# Nanobody mutations at the surface of MbtK

The target is the lysine N-acyltransferase MbtK from Actinomycetes: MADCPGPVDGAITFRPLTPADLPMLAGWLAEPHVRRWWNHETSPEALDRDFGPVMRGEEPAEDLVVSVGGTPAGLLQRCRWHDHPEYVEEIAPILEIPAGAVTLDYLIGPPELTGRGLGPRILAAAVTGVWQRYPAARAIIVPVCAANRASWRALETAGFRRVASGDLVPDNPVDPPLHHVHRIDREEPVCHP

The starting binder is a nanobody: EVQLVESGGGLVQPGGSLRLSCAASGFTSGGPNRIGWVRRAPGKGEELVARINLNSGRTSYADSVKGRFTISADISKNTAYLQMNSLRVEDTAVYYCAKVQIILTGGEVEVEYWGQGTLVTVSS

Structure prediction before any mutation:
Amino acid sequence: MADCPGPVDGAITFRPLTPADLPMLAGWLAEPHVRRWWNHETSPEALDRDFGPVMRGEEPAEDLVVSVGGTPAGLLQRCRWHDHPEYVEEIAPILEIPAGAVTLDYLIGPPELTGRGLGPRILAAAVTGVWQRYPAARAIIVPVCAANRASWRALETAGFRRVASGDLVPDNPVDPPLHHVHRIDREEPVCHP
Amino acid sequence: EVQLVESGGGLVQPGGSLRLSCAASGFTSGGPNRIGWVRRAPGKGEELVARINLNSGRTSYADSVKGRFTISADISKNTAYLQMNSLRVEDTAVYYCAKVQIILTGGEVEVEYWGQGTLVTVSS
């Protein structure tokens, strides 16, 4: 008789971002491989503007520090699509977003951790975390700039499928507007009493 | 070509009202079309005070103006309006009509096109 698998308890862990983490986050956001895709100013005022409201519970989103083997390695952001109706409006020409669907994004901070397959591992752990945190979620849907090949390949390696493509406003204005939209669905475990 | 033409600025006493208009043209038929009002006060940065999605009617306001300013639109005239009530000295600024978009990563608002601006002065 097969037992239901619990969440994967690997080396990847998540915890809420705190103000004490902001100097570390600033360092990560300043790295060229992050700055290429995450267009943030890194002054304390800018970090409070961009990350403060979520940390204080003022917006319906989560920013989480990602750790590998207990050492901070990146940031995971997640939220329900429909908590942000303007997001749903923006993507509506490309894809209808089901009720309860979640989106996420992540970065790897230290440059030495890039190019080592960590992205798919973070995404797999994040997917499990979404199913636990958001019991009503049936899908995770992630738009990615098509030019960010590493990002959408990592999604595919983690089990996401491309479900649509179309023009969205790129975070970095130098990028072409084409995005790929990737989706993974919740699978029900087979459980016997 | 996208064009945005503002009108309605002027001098008003504190507690007074003004109504700004933004006549828009050149918007595409695809995707959401949003008009926003961005203000620049002397010595201060830009503040997006209100925006409206012309397709859905959904509005958003900065905390500094909630309850005092109302954005609306007349779709048949492709025109947005900003009704500014209970004006304060700190509302003194050049007000720009803008076509705006939402960046899904982070939810940041980007100004795609700017109008020329109209001056609102609130003083005794």

The site includes a target helix bearing acidic E86, E89 and E90, a hydrophobic patch around W81, Y87 and L168, and a loop carrying D171. Numbering runs sequentially along each chain and follows no antibody scheme. All structures and binding changes here are computed, not measured.

## Step 1: R34G

Binder R34, in CDR1, forms salt bridges with target E89 and E90 and hydrogen-bonds to the E86 backbone. What happens without its side chain?

The mutation is predicted to diminish binding sharply. The model cannot place the variant reliably, plausibly because glycine offers the acidic helix no positive charge. R34 stays.

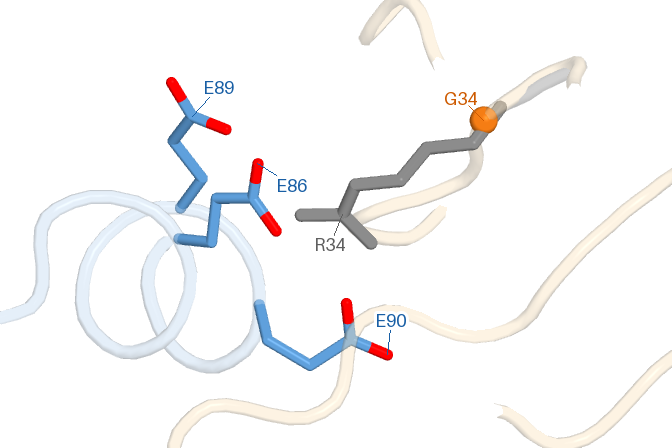
R34G overlaid on the earlier pose near target E86, E89 and E90, with old side chains gray, new ones orange and target residues blue. Dashes in these pictures mark polar contacts in a single prediction; the discussion ignores those that don't recur across predictions.

## Step 2: L104I

In CDR3, binder L104 rests against target W81, Y87, E90, I91 and L168. How does its isomer compare?

Isoleucine is predicted to boost binding and is carried forward. It keeps these contacts except I91, while the backbone of binder G106 gains a hydrogen bond to target Y87. Branching nearer the backbone may seat the loop better.

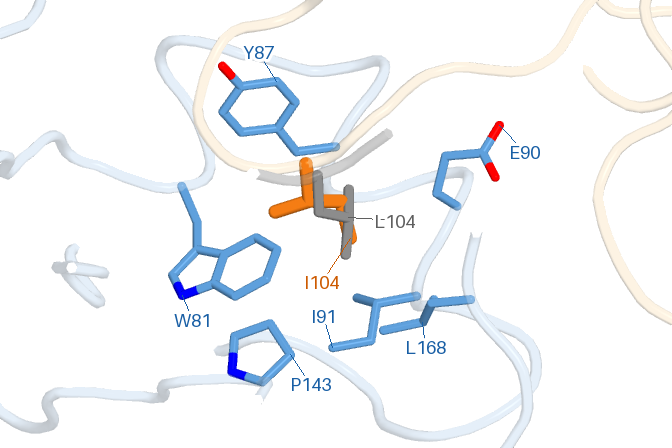
L104I among target W81, Y87, E90, I91, P143 and L168.

## Step 3: G106R

Binder G106 meets target Y87 through its backbone. What does adding an arginine side chain do?

It is predicted to boost binding, so R106 joins the best design so far. It touches target N39 and H40 and forms a salt bridge with D171, while binder E108 no longer sits near that like charge. Better charge pairing probably helps.

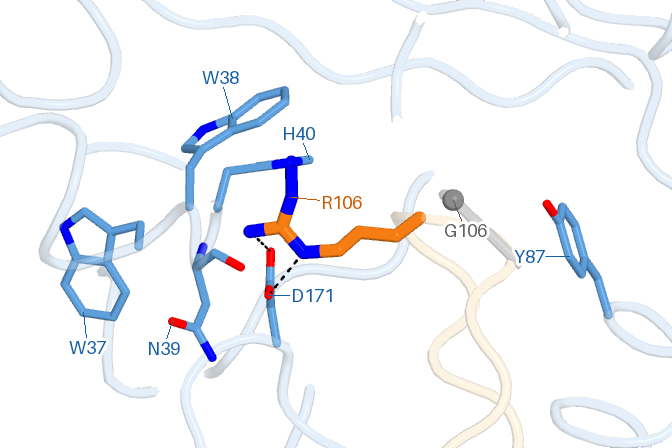
G106R near target N39, H40, Y87 and D171.

## Step 4: I104Y and R106I

Binder I104 occupies the hydrophobic patch, and R106 pairs with target D171. What if they become tyrosine and isoleucine?

Together they are predicted to diminish binding greatly, and neither is kept. No dependable arrangement emerges. Crowding at 104, lost charge at 106, or both could be responsible.

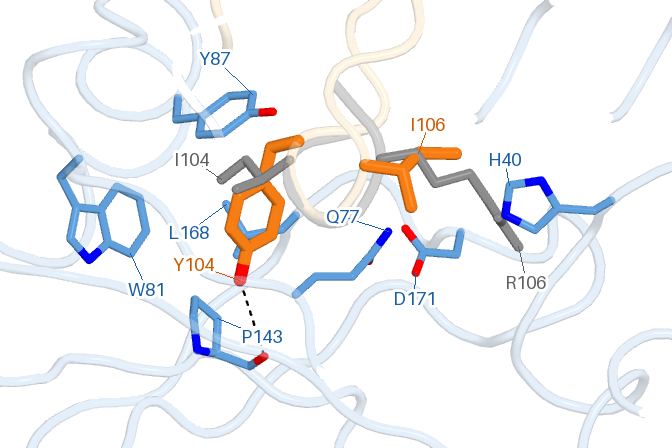
I104Y and R106I with target H40, W81, Y87, L168 and D171.

## Step 5: T105M

Binder T105 only grazes target Q77, D105 and D171. How does the longer methionine fare?

This mutation is predicted to boost binding and is retained. M105 lies against target Q77 and L104, and its backbone hydrogen-bonds to target Y87. Its flexible chain may reach strand surface that threonine leaves uncovered.

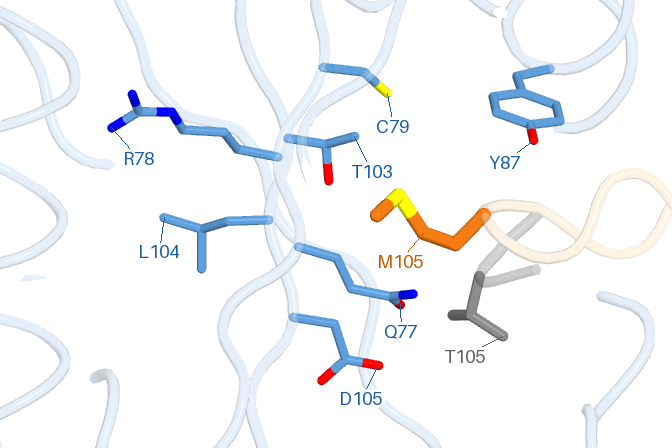
T105M beside target Q77, Y87, T103, L104 and D105.

## Step 6: R58F

In CDR2, binder R58 touches target P85 and forms a salt bridge with E89. What follows from an aromatic ring here?

Binding is predicted to diminish steeply, so R58 remains. Phenylalanine trades both contacts for one with target E86. The rigid ring may fit this edge of the helix poorly.

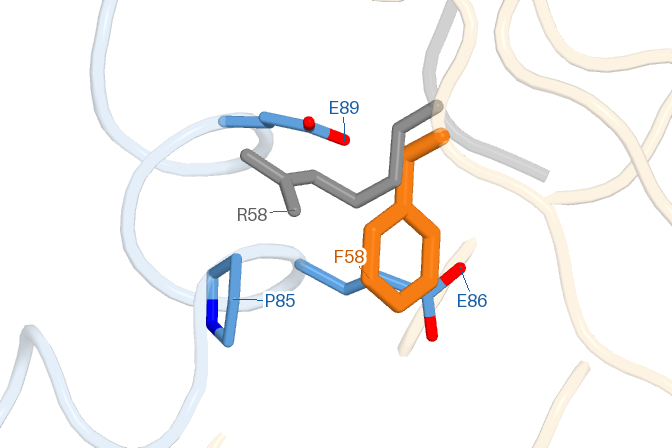
R58F next to target P85, E86 and E89.

## Step 7: M105L

Binder M105 contacts target Q77, L104 and Y87. Does branched leucine behave differently?

Leucine is predicted to diminish binding, and methionine stays. L105 adds contacts with target R78, T103 and D105, while binder R106 exchanges target N39 and H40 for W38 and D105. These contacts do not clearly explain the decline.

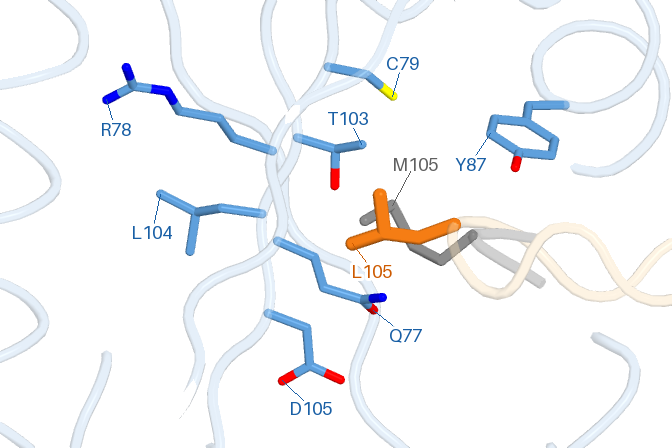
M105L with target Q77, R78, Y87, T103, L104 and D105.

## Step 8: M105D and R106Y

Binder M105 covers target Q77 and L104, while binder R106 engages target N39, H40 and D171. What do aspartate and tyrosine do in their places?

The pair is predicted to diminish binding severely and is dropped. Its placement is uncertain. Adding an acid and removing a base near target D171 may create repulsion, though the two effects cannot be separated.

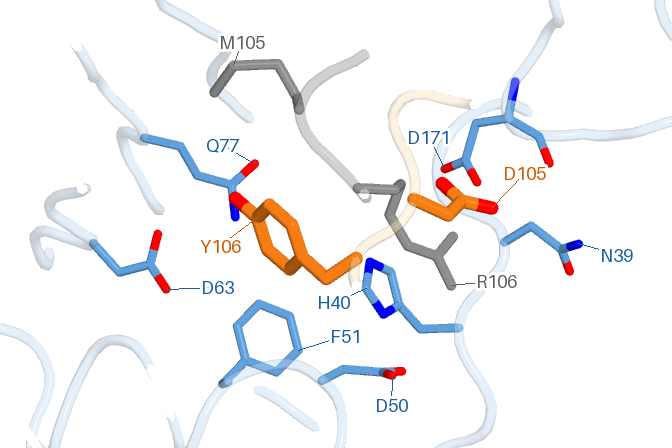
M105D and R106Y overlaid on the earlier pose near target N39, H40, Q77 and D171.

## Step 9: N53Q and R106Y

Binder N53, in CDR2, hydrogen-bonds to target E89, and binder R106 pairs with target D171. What if glutamine at 53 accompanies tyrosine at 106?

This combination is predicted to diminish binding sharply and is set aside. Both residues still touch their partners, but that hydrogen bond and the salt bridge disappear. Either loss could matter.

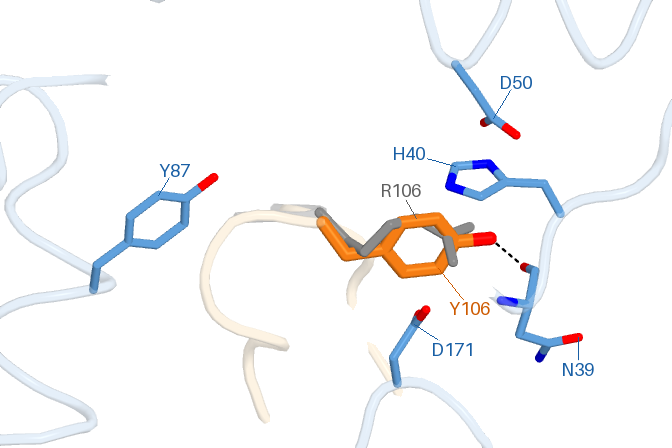
R106Y near target N39, H40, D50, Y87 and D171.

## Step 10: N53Y

Binder N53 both touches and hydrogen-bonds to target E89. How does tyrosine do as the sole mutation?

It is predicted to diminish binding greatly, leaving N53 in place. The ring leans on target E86 and E89 without the hydrogen bond, and binder R34 and R51 lose their salt bridges to E86. Its bulk probably disturbs the polar network.

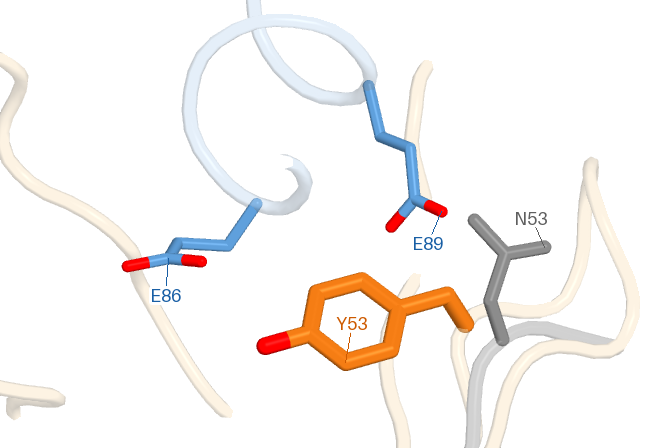
N53Y beside target E86 and E89.

## Step 11: G107L and E110T

The backbone of binder G107 hydrogen-bonds to target Y87, and binder E110 touches target V169. What comes of leucine and threonine here?

The pair is predicted to boost binding, and both enter the best design so far. L107 reaches target P53, V54 and E59, while T110 makes no lasting contact. New hydrophobic contact and less negative charge may both help, but neither mutation is tested alone.

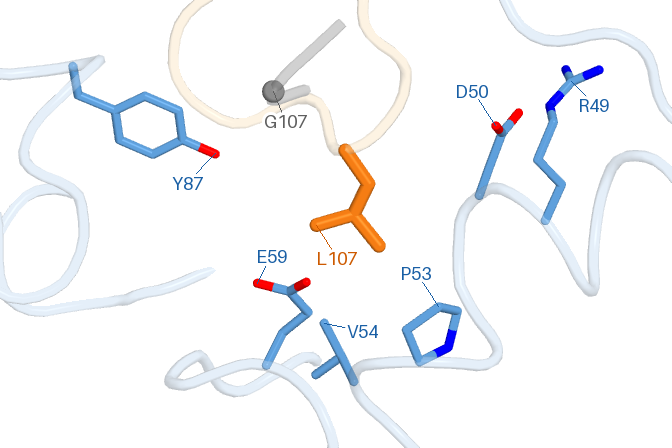
G107L with target P53, V54, E59 and Y87.

## Step 12: R58L

Binder R58 now lies along target P85 and E89, keeping its salt bridge. What does leucine change?

Predicted binding is about the same, and R58 stays. Leucine touches target P85, E86 and E89 without a salt bridge, suggesting that charge is dispensable here. Unlike phenylalanine in an earlier design, it preserves contact with P85 and E89.

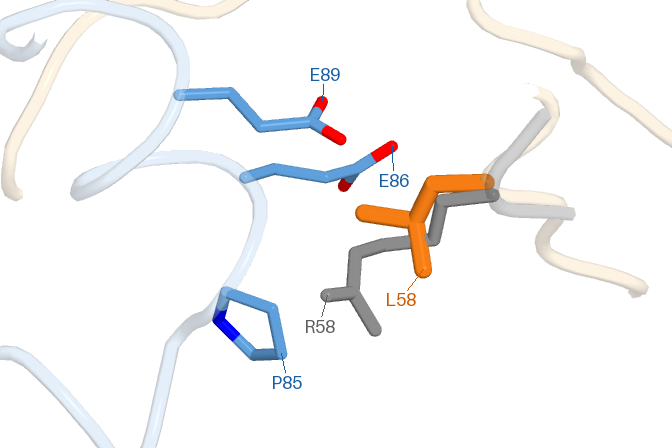
R58L against target P85, E86 and E89.

## Step 13: P32R and N53R

Binder P32 rests on target E90, and binder N53 hydrogen-bonds to target E89. How do arginines fare opposite these acids?

They are predicted to diminish binding heavily and are discarded. R32 forms a salt bridge with target E90 and R53 with E89, so the new contacts do not explain the result. Losing proline's rigidity or asparagine's hydrogen bond might contribute.

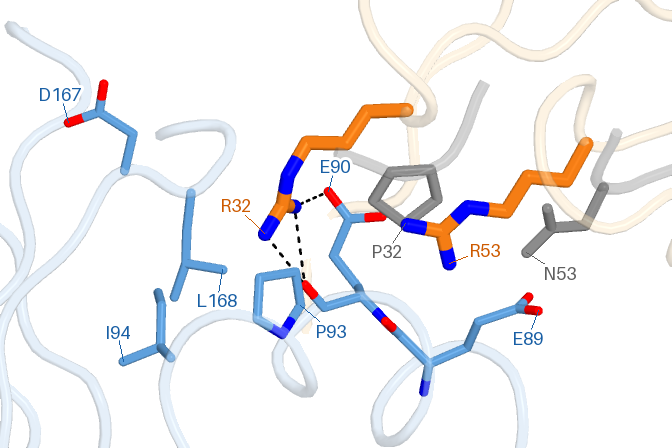
P32R and N53R near target E89, E90 and P93.

## Step 14: R34Y

Binder R34 now forms salt bridges with target E86, E89 and E90. Can tyrosine take its place?

The mutation is predicted to diminish binding sharply, so arginine remains. Y34 makes only a hydrogen bond to target E89. As with glycine, the likely cost is losing a positive charge amid clustered acids.

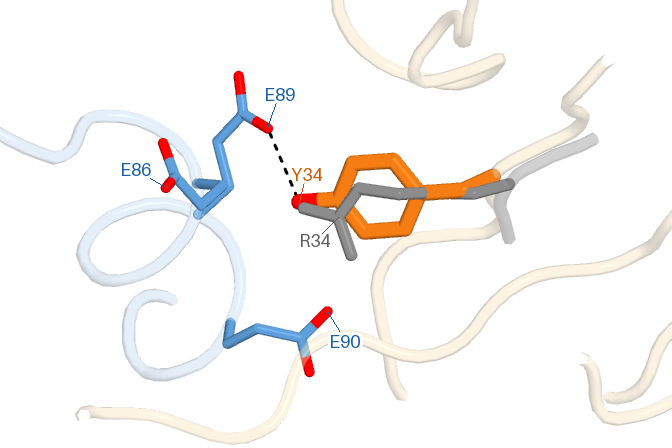
R34Y facing target E86, E89 and E90.

## Step 15: R106K

Binder R106 now touches target W38, hydrogen-bonds to Q77 and forms salt bridges with target D105 and D171. How does lysine compare?

It is predicted to leave binding essentially unchanged, and R106 is kept. Lysine retains the bridge to target D171 and hydrogen-bonds to H40. Positive charge near D171 seems more important than arginine's other contacts.

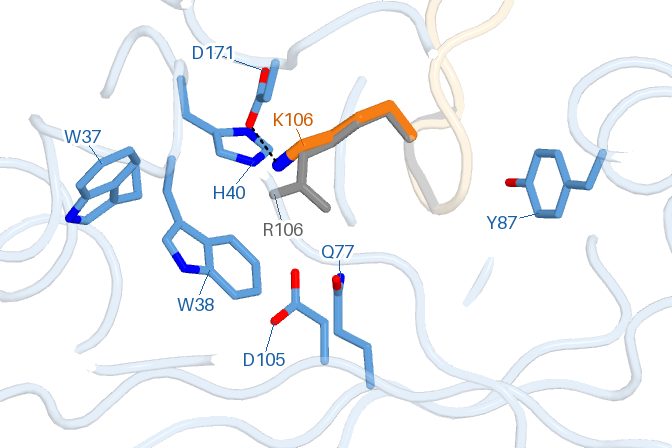
R106K among target W38, H40, Q77, D105 and D171.

## Step 16: I103F

Binder I103 sits against target V169 and D171. What does a larger hydrophobic residue do?

Phenylalanine is predicted to diminish binding and is not adopted. It keeps both contacts and adds target P170, so the contacts offer no clear explanation.

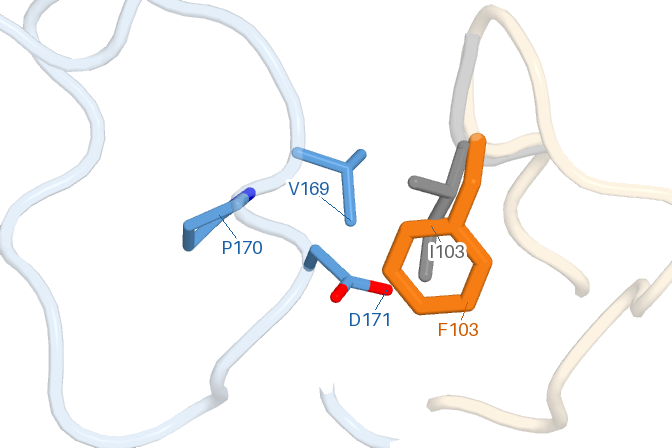
I103F alongside target V169, P170 and D171.

## Step 17: I104E and R106Q

Binder I104 nestles among target W81, Y87, E90, P143 and L168, while binder R106 pairs with target D105 and D171. What happens with glutamate and glutamine?

Binding is predicted to diminish greatly, and neither is kept. The model finds no convincing placement. Burying an acid near target E90 could be costly, as could removing the charge at 106.

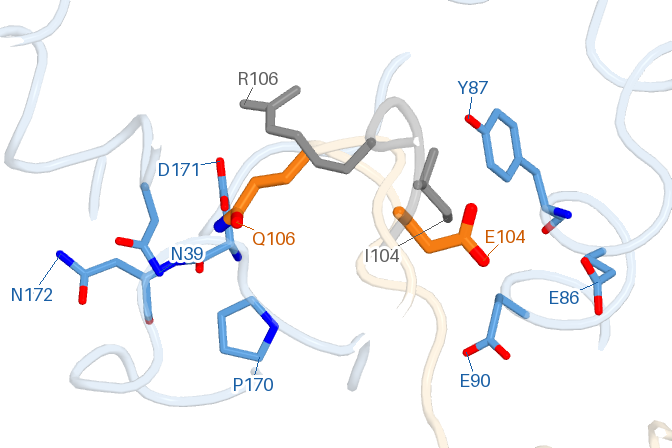
I104E and R106Q overlaid on the earlier pose near target E86, Y87, E90 and D171.

## The resulting design

The best design overall carries L104I, T105M, G106R, G107L and E110T: EVQLVESGGGLVQPGGSLRLSCAASGFTSGGPNRIGWVRRAPGKGEELVARINLNSGRTSYADSVKGRFTISADISKNTAYLQMNSLRVEDTAVYYCAKVQIIIMRLEVTVEYWGQGTLVTVSS

It is predicted to bind far better than the start, with a confidently modelled interface.

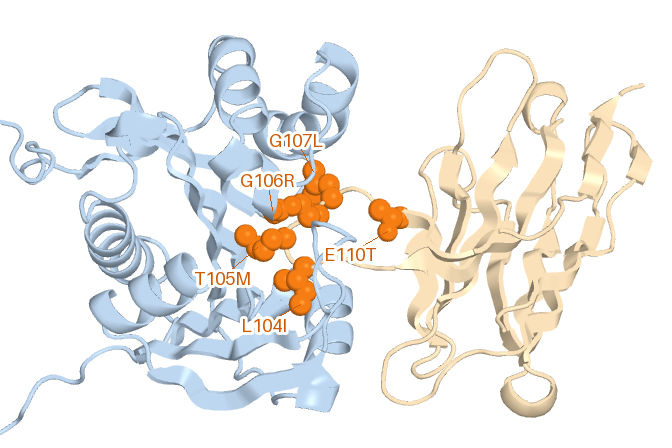
The final complex, with the target pale blue, the binder pale orange and side chains that differ from the start as orange spheres.

## What MbtK wants from a binder

Against the target's acidic helix, the predictions favor arginine at binder position 34 and a small hydrogen-bonding asparagine at 53. Binder R51, S56 and I102 also contact this helix but are never varied. Position 58 accepts arginine or leucine.

In CDR3, they favor isoleucine at 103 and 104 for the target's loop and hydrophobic patch, flexible methionine at 105, and arginine or lysine at 106 facing target D171. Leucine at 107 and threonine at 110 are favored as a pair.

The predictions argue against glycine at 34, leucine at 105, and the aromatic residues tried at 34, 53, 58 and 103. Acids at 104 or 105, tyrosine at 104, neutral residues at 106 and arginines at 32 and 53 also look unfavorable, though they appear only in paired mutations. Extra contacts or salt bridges alone do not ensure better predicted binding.